# Substitutions in a minibinder against a bacterial PIN domain protein

The target was a bacterial PIN domain-containing protein, and the sequence used may represent only one domain of it.

Target sequence: MRLVTEVVIDASALLAFLKGEERALNELEEILPKALISSVNFCEVATILGGLGMPKEIIEEVVEETVGKIVSFDDSQALIAADLRHLTKPYGLSLGDRACLALGLTYKLPVYTADKIWKKIDIDIPIELIR

The binder began as this 84-residue miniprotein: EEEEERYRRFKEKIYSILRRFKKSLRNGGDNEDEFLEEIRVVVEENFSEYLAEIFFRIFKALLRILKRRVLRARDDDDDDDDDD

Predicted structure:
Amino acid sequence: MRLVTEVVIDASALLAFLKGEERALNELEEILPKALISSVNFCEVATILGGLGMPKEIIEEVVEETVGKIVSFDDSQALIAADLRHLTKPYGLSLGDRACLALGLTYKLPVYTADKIWKKIDIDIPIELIR
Amino acid sequence: EEEEERYRRFKEKIYSILRRFKKSLRNGGDNEDEFLEEIRVVVEENFSEYLAEIFFRIFKALLRILKRRVLRARDDDDDDDDDD
């Protein structure tokens, strides 16, 4: 049976869920199994969990079982992320943030984030804020 | 050396718990609390009280997702009977 992927998430949304924040638990439980995350955002999550002392292999298991798929950041996505700099620089979005948005544009999927500032970006995909 | 061995044993115990939890769910088990208790013991054995609580919350969130994923897969599965 084919997996259906319906959304993209950023590192902030995934971390809020993993940390057990109640809003994230309730809002993301149905979404995360259907979510894509960029390998760049996976790196950000792994950096934080590793800093807490979690073994690399456990980090990988946690993320792979929580989200639907980790997607490699390729050169096509990189060019899209580069183009996003004009839209995103005024709001201080990092390369990792642009990688997330580039993934959303690539698959034409809505992007879920815990960061309110993303709602201000004029981009041709829905931005959903977890509450 | 001792840290590496502790790290390896932590990994093995967590993997064992997760694998058994997933199998239990596929067989219709409803014993999440027992697996959470196993996880709590393992994280408390390996980390300070502060870090153990953080890791416990992370694994609890993971079990919540695993339960939903496994139960959804059972509902979608039209294969022949899964009873042992």

The site on the target was mostly helical. It included the nonpolar residues Phe17, Leu18, Leu52, Met54, Pro55, Ile58 and Val62, along with the acidic Glu29, Glu30, Glu57, Glu61 and Glu65. The binder met this surface with its first and third helices. All structures and effects described here were computed, and none was confirmed by experiment.

Each mutant was made from, and compared with, the best design up to that point, called the current lead.

## F59L+R64K

In the binder's third helix, Phe59 rested against target Ile58. Binder Arg64 touched target Leu25, hydrogen-bonded to Asn26 and formed a salt bridge with Glu29.

Predicted binding was far weaker, and the mutant could not be placed reliably on the target. Both substitutions look conservative, but leucine offers less surface than phenylalanine, and lysine lacks arginine's broad hydrogen-bonding group. Either loss could have mattered.

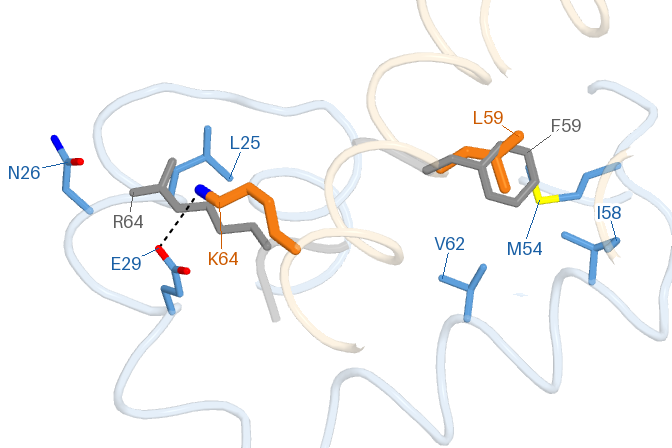
F59L and R64K near target Asn26, Glu29 and Ile58, with old side chains in gray, new ones in orange and target residues in blue. Only one of the repeated predictions is pictured each time, with dashes for its possible hydrogen bonds; the description keeps to bonds found in a majority of the models.

## F59Y+R68E+R69E

Binder Phe59, beside target Ile58, gained a hydroxyl, while two arginines became glutamates. Arg68 had paired with target Glu29 and Glu30, and Arg69 had touched target Pro33 and hydrogen-bonded to the backbone of Glu65 and Val67.

The combination was predicted to destabilize the complex severely, leaving no trustworthy pose. Repulsion between the new carboxylates and the target's glutamates was a likely cause, although the tyrosine may also have contributed.

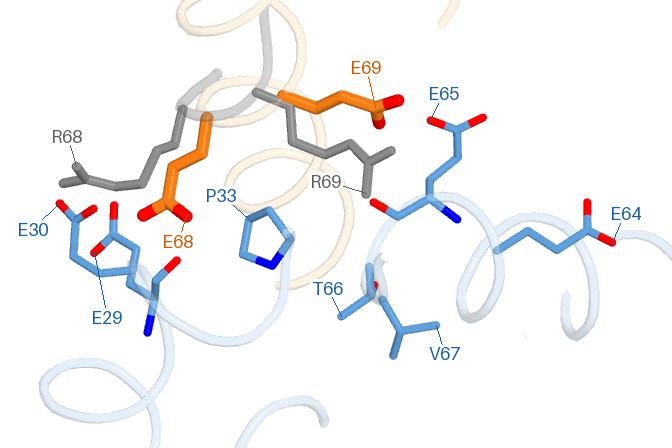
R68E and R69E laid onto the earlier design's pose, near target Glu29, Glu30 and Glu65.

## R64I+I65V

Binder Arg64 made the polar links to target Asn26 and Glu29, and its neighbor Ile65 nestled among target Phe17, Glu29, Leu32, Pro33 and Thr66.

Predicted binding was essentially unchanged, so the starting design remained the current lead. Ile64 touched only target Glu29, Val65 kept Phe17, Pro33 and Thr66, and binder Arg72 lost its salt bridge to target Glu30. The polar contacts of Arg64 thus appeared dispensable, which cast suspicion on F59L in the first mutant without proving it responsible.

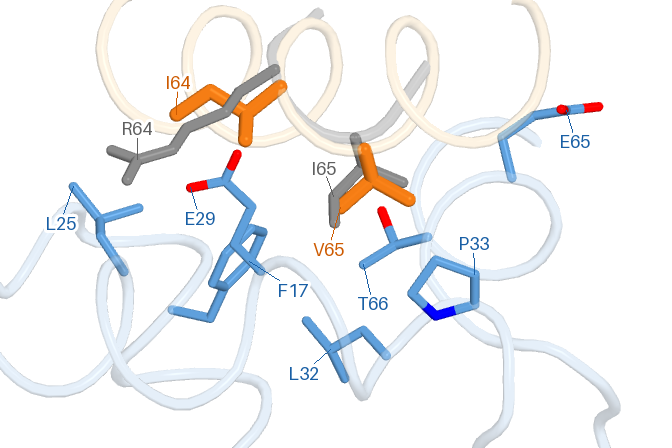
R64I and I65V beside target Phe17, Glu29, Pro33 and Thr66.

## K11I+L62R

Lys11, in the binder's first helix, lay along target Pro55 and Ile58 and formed a salt bridge with Glu57. Leu62, in the third helix, contacted target Val62 and Glu65.

This mutant had far weaker predicted binding and no dependable docking arrangement. Pressing a charged arginine against a valine was probably costly, even with glutamates nearby, though its effect could not be separated from that of K11I.

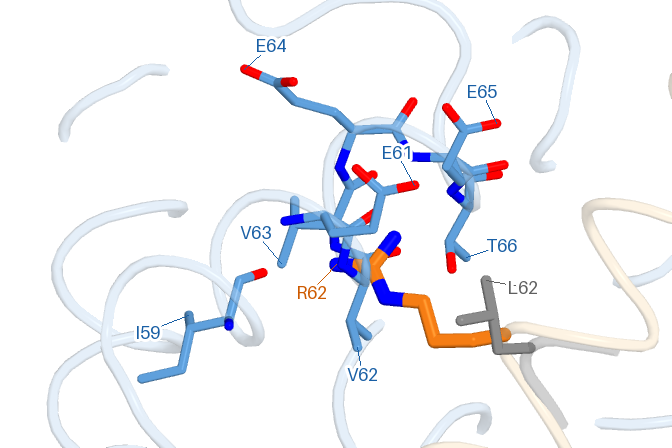
L62R superimposed on the earlier design's pose, near target Glu61, Val62 and Glu65.

## K11S+D84N

Here binder Lys11, the partner of target Glu57, was shortened to serine. Asp84, at the end of the binder's tail, had no lasting contact with the target.

The pair was predicted to stabilize the complex, and both substitutions were carried forward. Ser11 hydrogen-bonded to target Glu57 and still touched Ile58, while binder Arg72 lost its salt bridge to target Glu30. Since Asn84 also stayed off the interface, serine was the likelier contributor, perhaps because a small residue fitted more easily here.

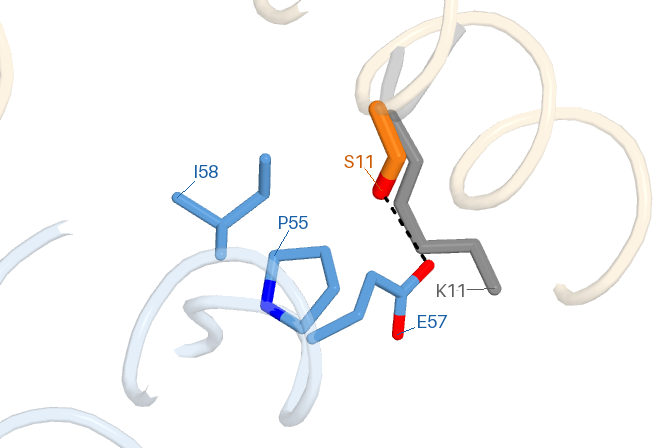
K11S next to target Pro55, Glu57 and Ile58.

## S11F+R57N

Binder Ser11 sat against target Glu57 and Ile58, whereas Arg57 in the third helix only grazed target Leu18 and Lys19.

A large drop in predicted binding followed, and the binder's position became uncertain. Phenylalanine could not supply serine's hydrogen bond and may have been too bulky, but a cost from R57N could not be excluded.

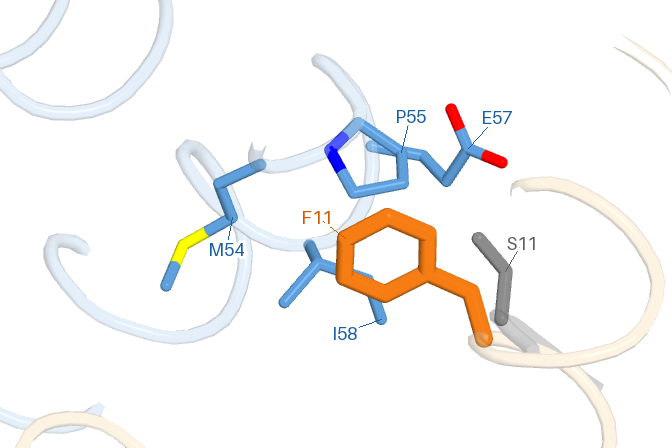
S11F placed on the earlier design's pose, among target Pro55, Glu57 and Ile58.

## S11H+I14Y

Rings replaced binder Ser11 and Ile14, about one helical turn apart. Both had touched target Ile58, with the serine also bonded to Glu57.

The complex was predicted to be much less stable. His11 and Tyr14 still reached target Ile58, but binder Phe10 left target Pro55, and binder Tyr15 moved its hydrogen bond from the target's Glu57 backbone to Glu61. The larger side chains may have disturbed the seating of the first helix.

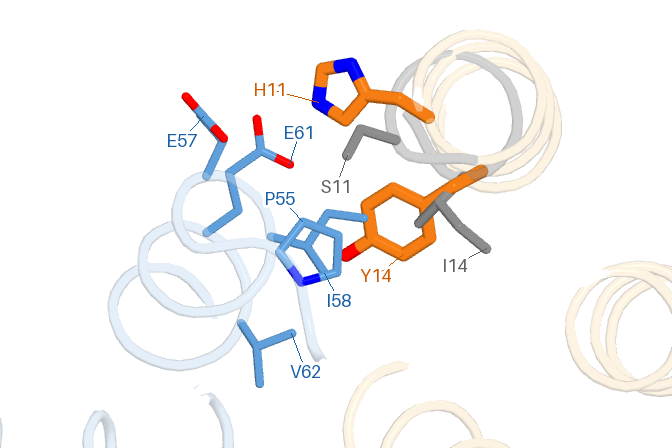
S11H and I14Y facing target Glu57, Ile58 and Glu61.

## L62A+R68Y

Binder Leu62 covered target Val62 and Glu65, while Arg68 lay against target Glu29 and paired with Glu30.

Predicted binding weakened, and the mutant was set aside. Ala62 scarcely reached target Val62 and Thr66, Tyr68 settled on Glu30 and Pro33, and binder Leu66 lost contact with target Glu65. A gap left by the leucine was a plausible explanation, though neither substitution was tested alone.

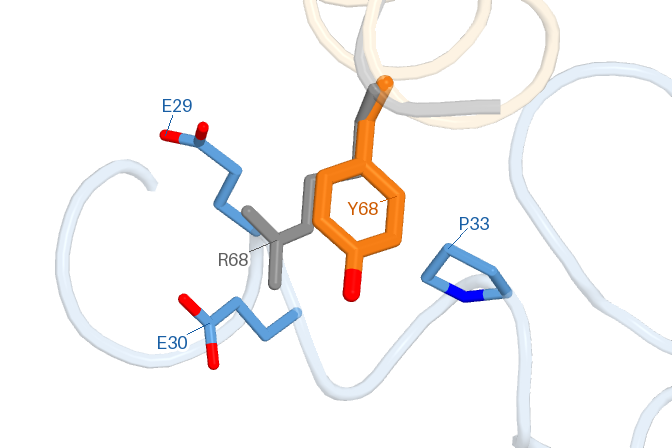
R68Y alongside target Glu29, Glu30 and Pro33.

## Y7Q+K22P+D76H

In the binder's first helix, Tyr7 leaned on target Pro55 and Lys22 brushed Glu61 and Glu65. Asp76, late in the third helix, formed a salt bridge with target Arg2.

The substitutions left predicted binding about where it was and were not retained. Gln7 only skimmed target Gly53 and Pro55, and Pro22 and His76 made no persistent contacts. These positions seemed peripheral, although new contacts, including binder Phe59 with target Val62, may have offset some losses.

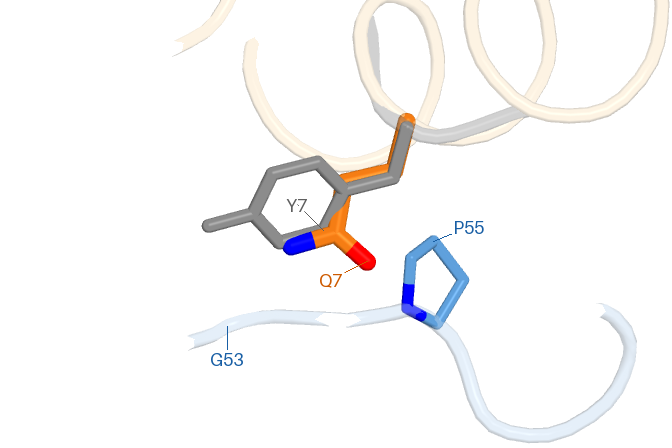
Y7Q near target Gly53 and Pro55.

## S11Y+L62F+R69H

Binder Ser11 contacted target Glu57 and Ile58, and Leu62 met target Val62 and Glu65. Binder Arg69 touched target Pro33 and bonded to the backbone of Glu65 and Val67.

Together the changes were predicted to destabilize the complex greatly, and no credible pose emerged. This was consistent with the earlier results for rings at position 11, but crowding at 62 or lost reach at 69 could also have been involved.

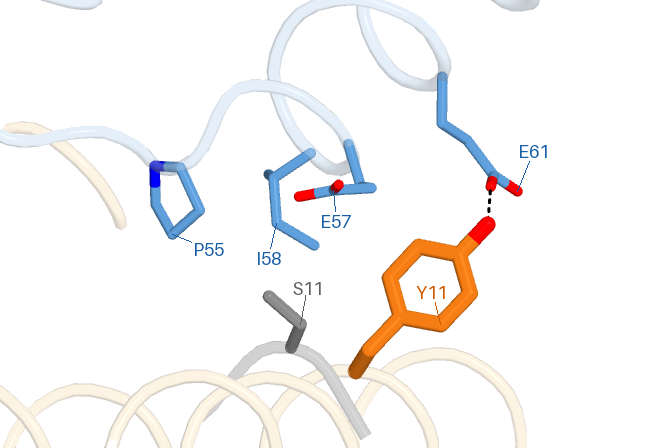
S11Y with target Pro55, Glu57, Ile58 and Glu61.

## F10I+I14V

Two nonpolar residues of the binder's first helix became smaller: Phe10, which lay on target Pro55, and Ile14, which lay on target Ile58.

Predicted binding fell sharply. Val14 kept its contact, but Ile10 no longer met target Pro55 and hardly touched Ile58, while binder Ser11 lost its hold on target Glu57. The helix apparently needed enough nonpolar bulk at one or both positions to sit closely.

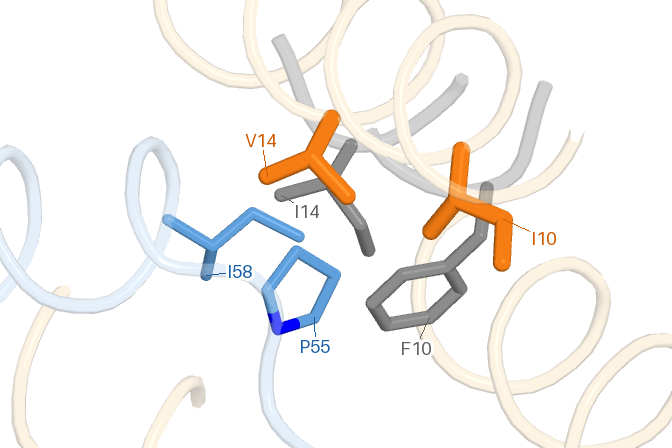
F10I and I14V opposite target Pro55 and Ile58.

## Y7A+Y15L

Binder Tyr7 touched target Pro55. Binder Tyr15 stretched across target Glu57, Ile58 and Glu61 and hydrogen-bonded to the Glu57 backbone.

Predicted binding was stronger, and this mutant became the current lead. Ala7 and Leu15 touched the same target residues as the tyrosines had, although the hydrogen bonds to Glu57 from both position 15 and Ser11 disappeared. Those bonds were evidently not essential. Smaller side chains may have allowed a better fit, but the contacts alone did not explain the gain.

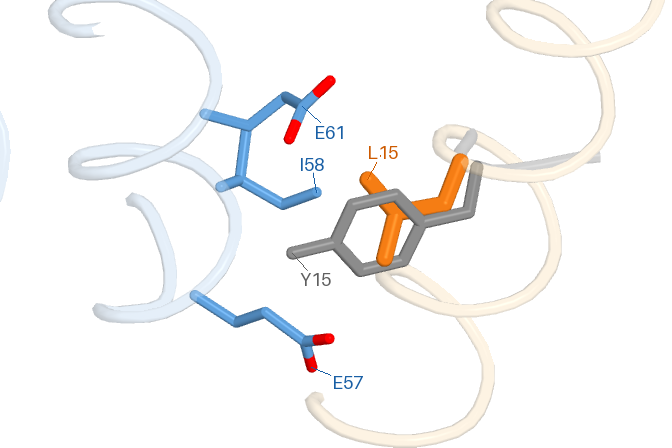
Y15L against target Glu57, Ile58 and Glu61.

## I58F+R68Y

The binder's own Ile58, in the third helix, contacted target Leu18 and Met54. Its Arg68 formed salt bridges with target Glu29 and Glu30.

These substitutions were predicted to destabilize the complex. Phe58 additionally reached target Lys19, Leu49 and Leu52, and Tyr68 lay on Glu30 and Pro33. Wider contact did not ensure a better fit: the phenyl ring may have crowded the site, or the lost salt bridges may have gone uncompensated.

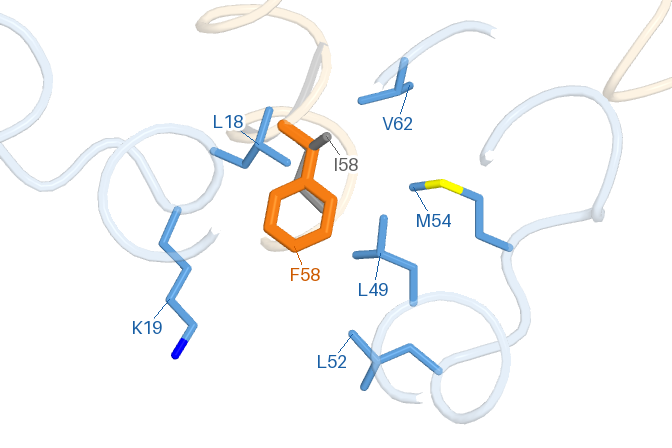
I58F amid target Leu18, Lys19, Leu49, Leu52 and Met54.

## I14M+R72H

Binder Ile14 rested on target Ile58, and Arg72 in the third helix sat near the like charge of target Lys34.

The predicted effect was neutral, and the current lead stood. His72 made no regular target contact, Met14 touched target Ile58 only lightly, and binder Lys22 gained a salt bridge with target Glu61. Better electrostatics may have balanced looser packing, or neither mattered much.

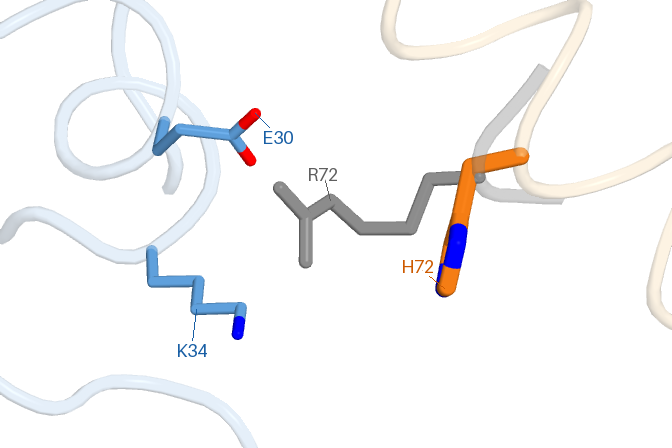
R72H near target Glu30 and Lys34.

## F47Y+R68Y+R69K

Phe47, in the loop before the binder's third helix, touched target Gly53. Binder Arg68 paired with target Glu29 and Glu30, while Arg69 met target Pro33 and the backbone of Glu65 and Val67.

The trio was predicted to stabilize the complex, and all three entered the current lead. Tyr47 added a hydrogen bond to the target's Gly53 backbone, and Tyr68 spread over Glu29, Glu30 and Pro33. Lys69 lost the Val67 bond but kept the other contacts and formed a salt bridge with target Glu65. Binder Arg64 also gained a bond to the backbone of target Leu25.

The new polar contacts plausibly helped, though no single substitution could be credited. R68Y had also appeared in two mutants with weaker predicted binding, suggesting that the accompanying changes decided those outcomes.

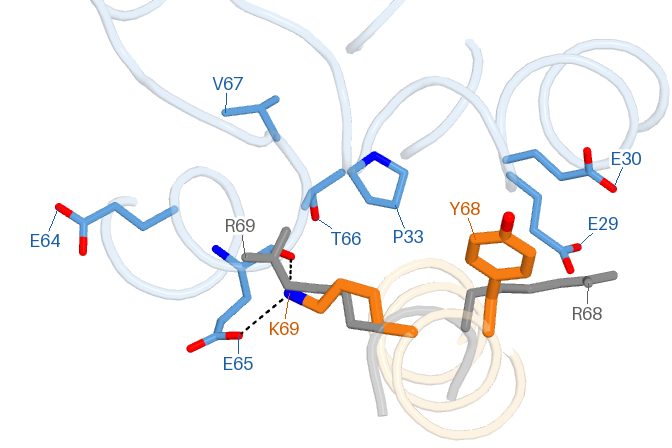
R68Y and R69K beside target Glu29, Glu30, Pro33 and Glu65.

## I65V+R72V

Binder Ile65 sat among target Phe17, Glu29, Leu32, Pro33 and Thr66, whereas Arg72 now had no consistent partner on the target.

Predicted binding hardly moved, and neither substitution was kept. Val65 again retained target Phe17, Pro33 and Thr66, Val72 grazed Met1, and binder Tyr68 lost touch with target Glu29. Valine seemed to preserve the packing that mattered at position 65.

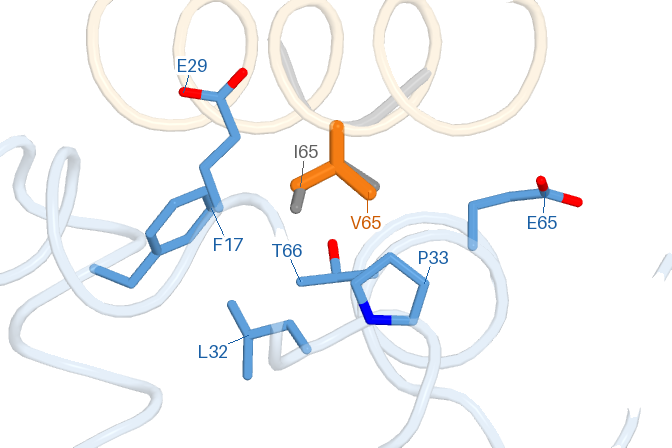
I65V surrounded by target Phe17, Leu32, Pro33 and Thr66.

## The final design

The best design carried Y7A+K11S+Y15L+F47Y+R68Y+R69K+D84N. Its interface was modelled with confidence, and its predicted binding was far stronger than that of the starting design.

Final sequence: EEEEERARRFSEKILSILRRFKKSLRNGGDNEDEFLEEIRVVVEENYSEYLAEIFFRIFKALLRILKYKVLRARDDDDDDDDDN

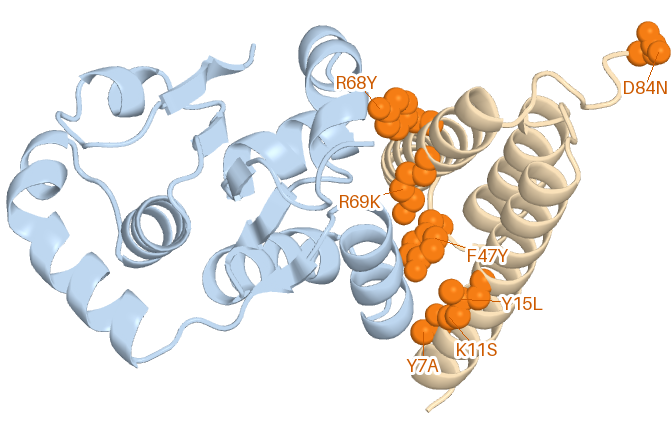
The whole final complex, with the target in pale blue, the binder in pale orange and side chains that differ from the start as orange spheres.

## What this target wants from a binder

The predictions favored a nonpolar core of well-matched side chains. Binder Phe10, Ile14, Phe59 and Leu62 covered target Pro55, Ile58 and Val62, and every mutant that shrank one of them had weaker predicted binding, though always alongside another change. Binder Leu51, Phe55, Ile58 and Ala61 extended this core over target Phe17, Leu18, Leu52 and Met54, and either isoleucine or valine served at position 65.

On the binder's first helix, the preferred combination was small residues at 7 and 11 with leucine at 15. Around the rim, it was Tyr47 bonding to the target's Gly53 backbone, Tyr68 lying over Pro33 and Lys69 pairing with Glu65. Binder positions 22, 72 and 76 tolerated change.

The predictions argued against rings at binder position 11, against charge or altered size at 62, against acidic residues at 68 and 69, and more tentatively against extra bulk at 58. Overall, they favored a close nonpolar fit over the preservation of any particular salt bridge.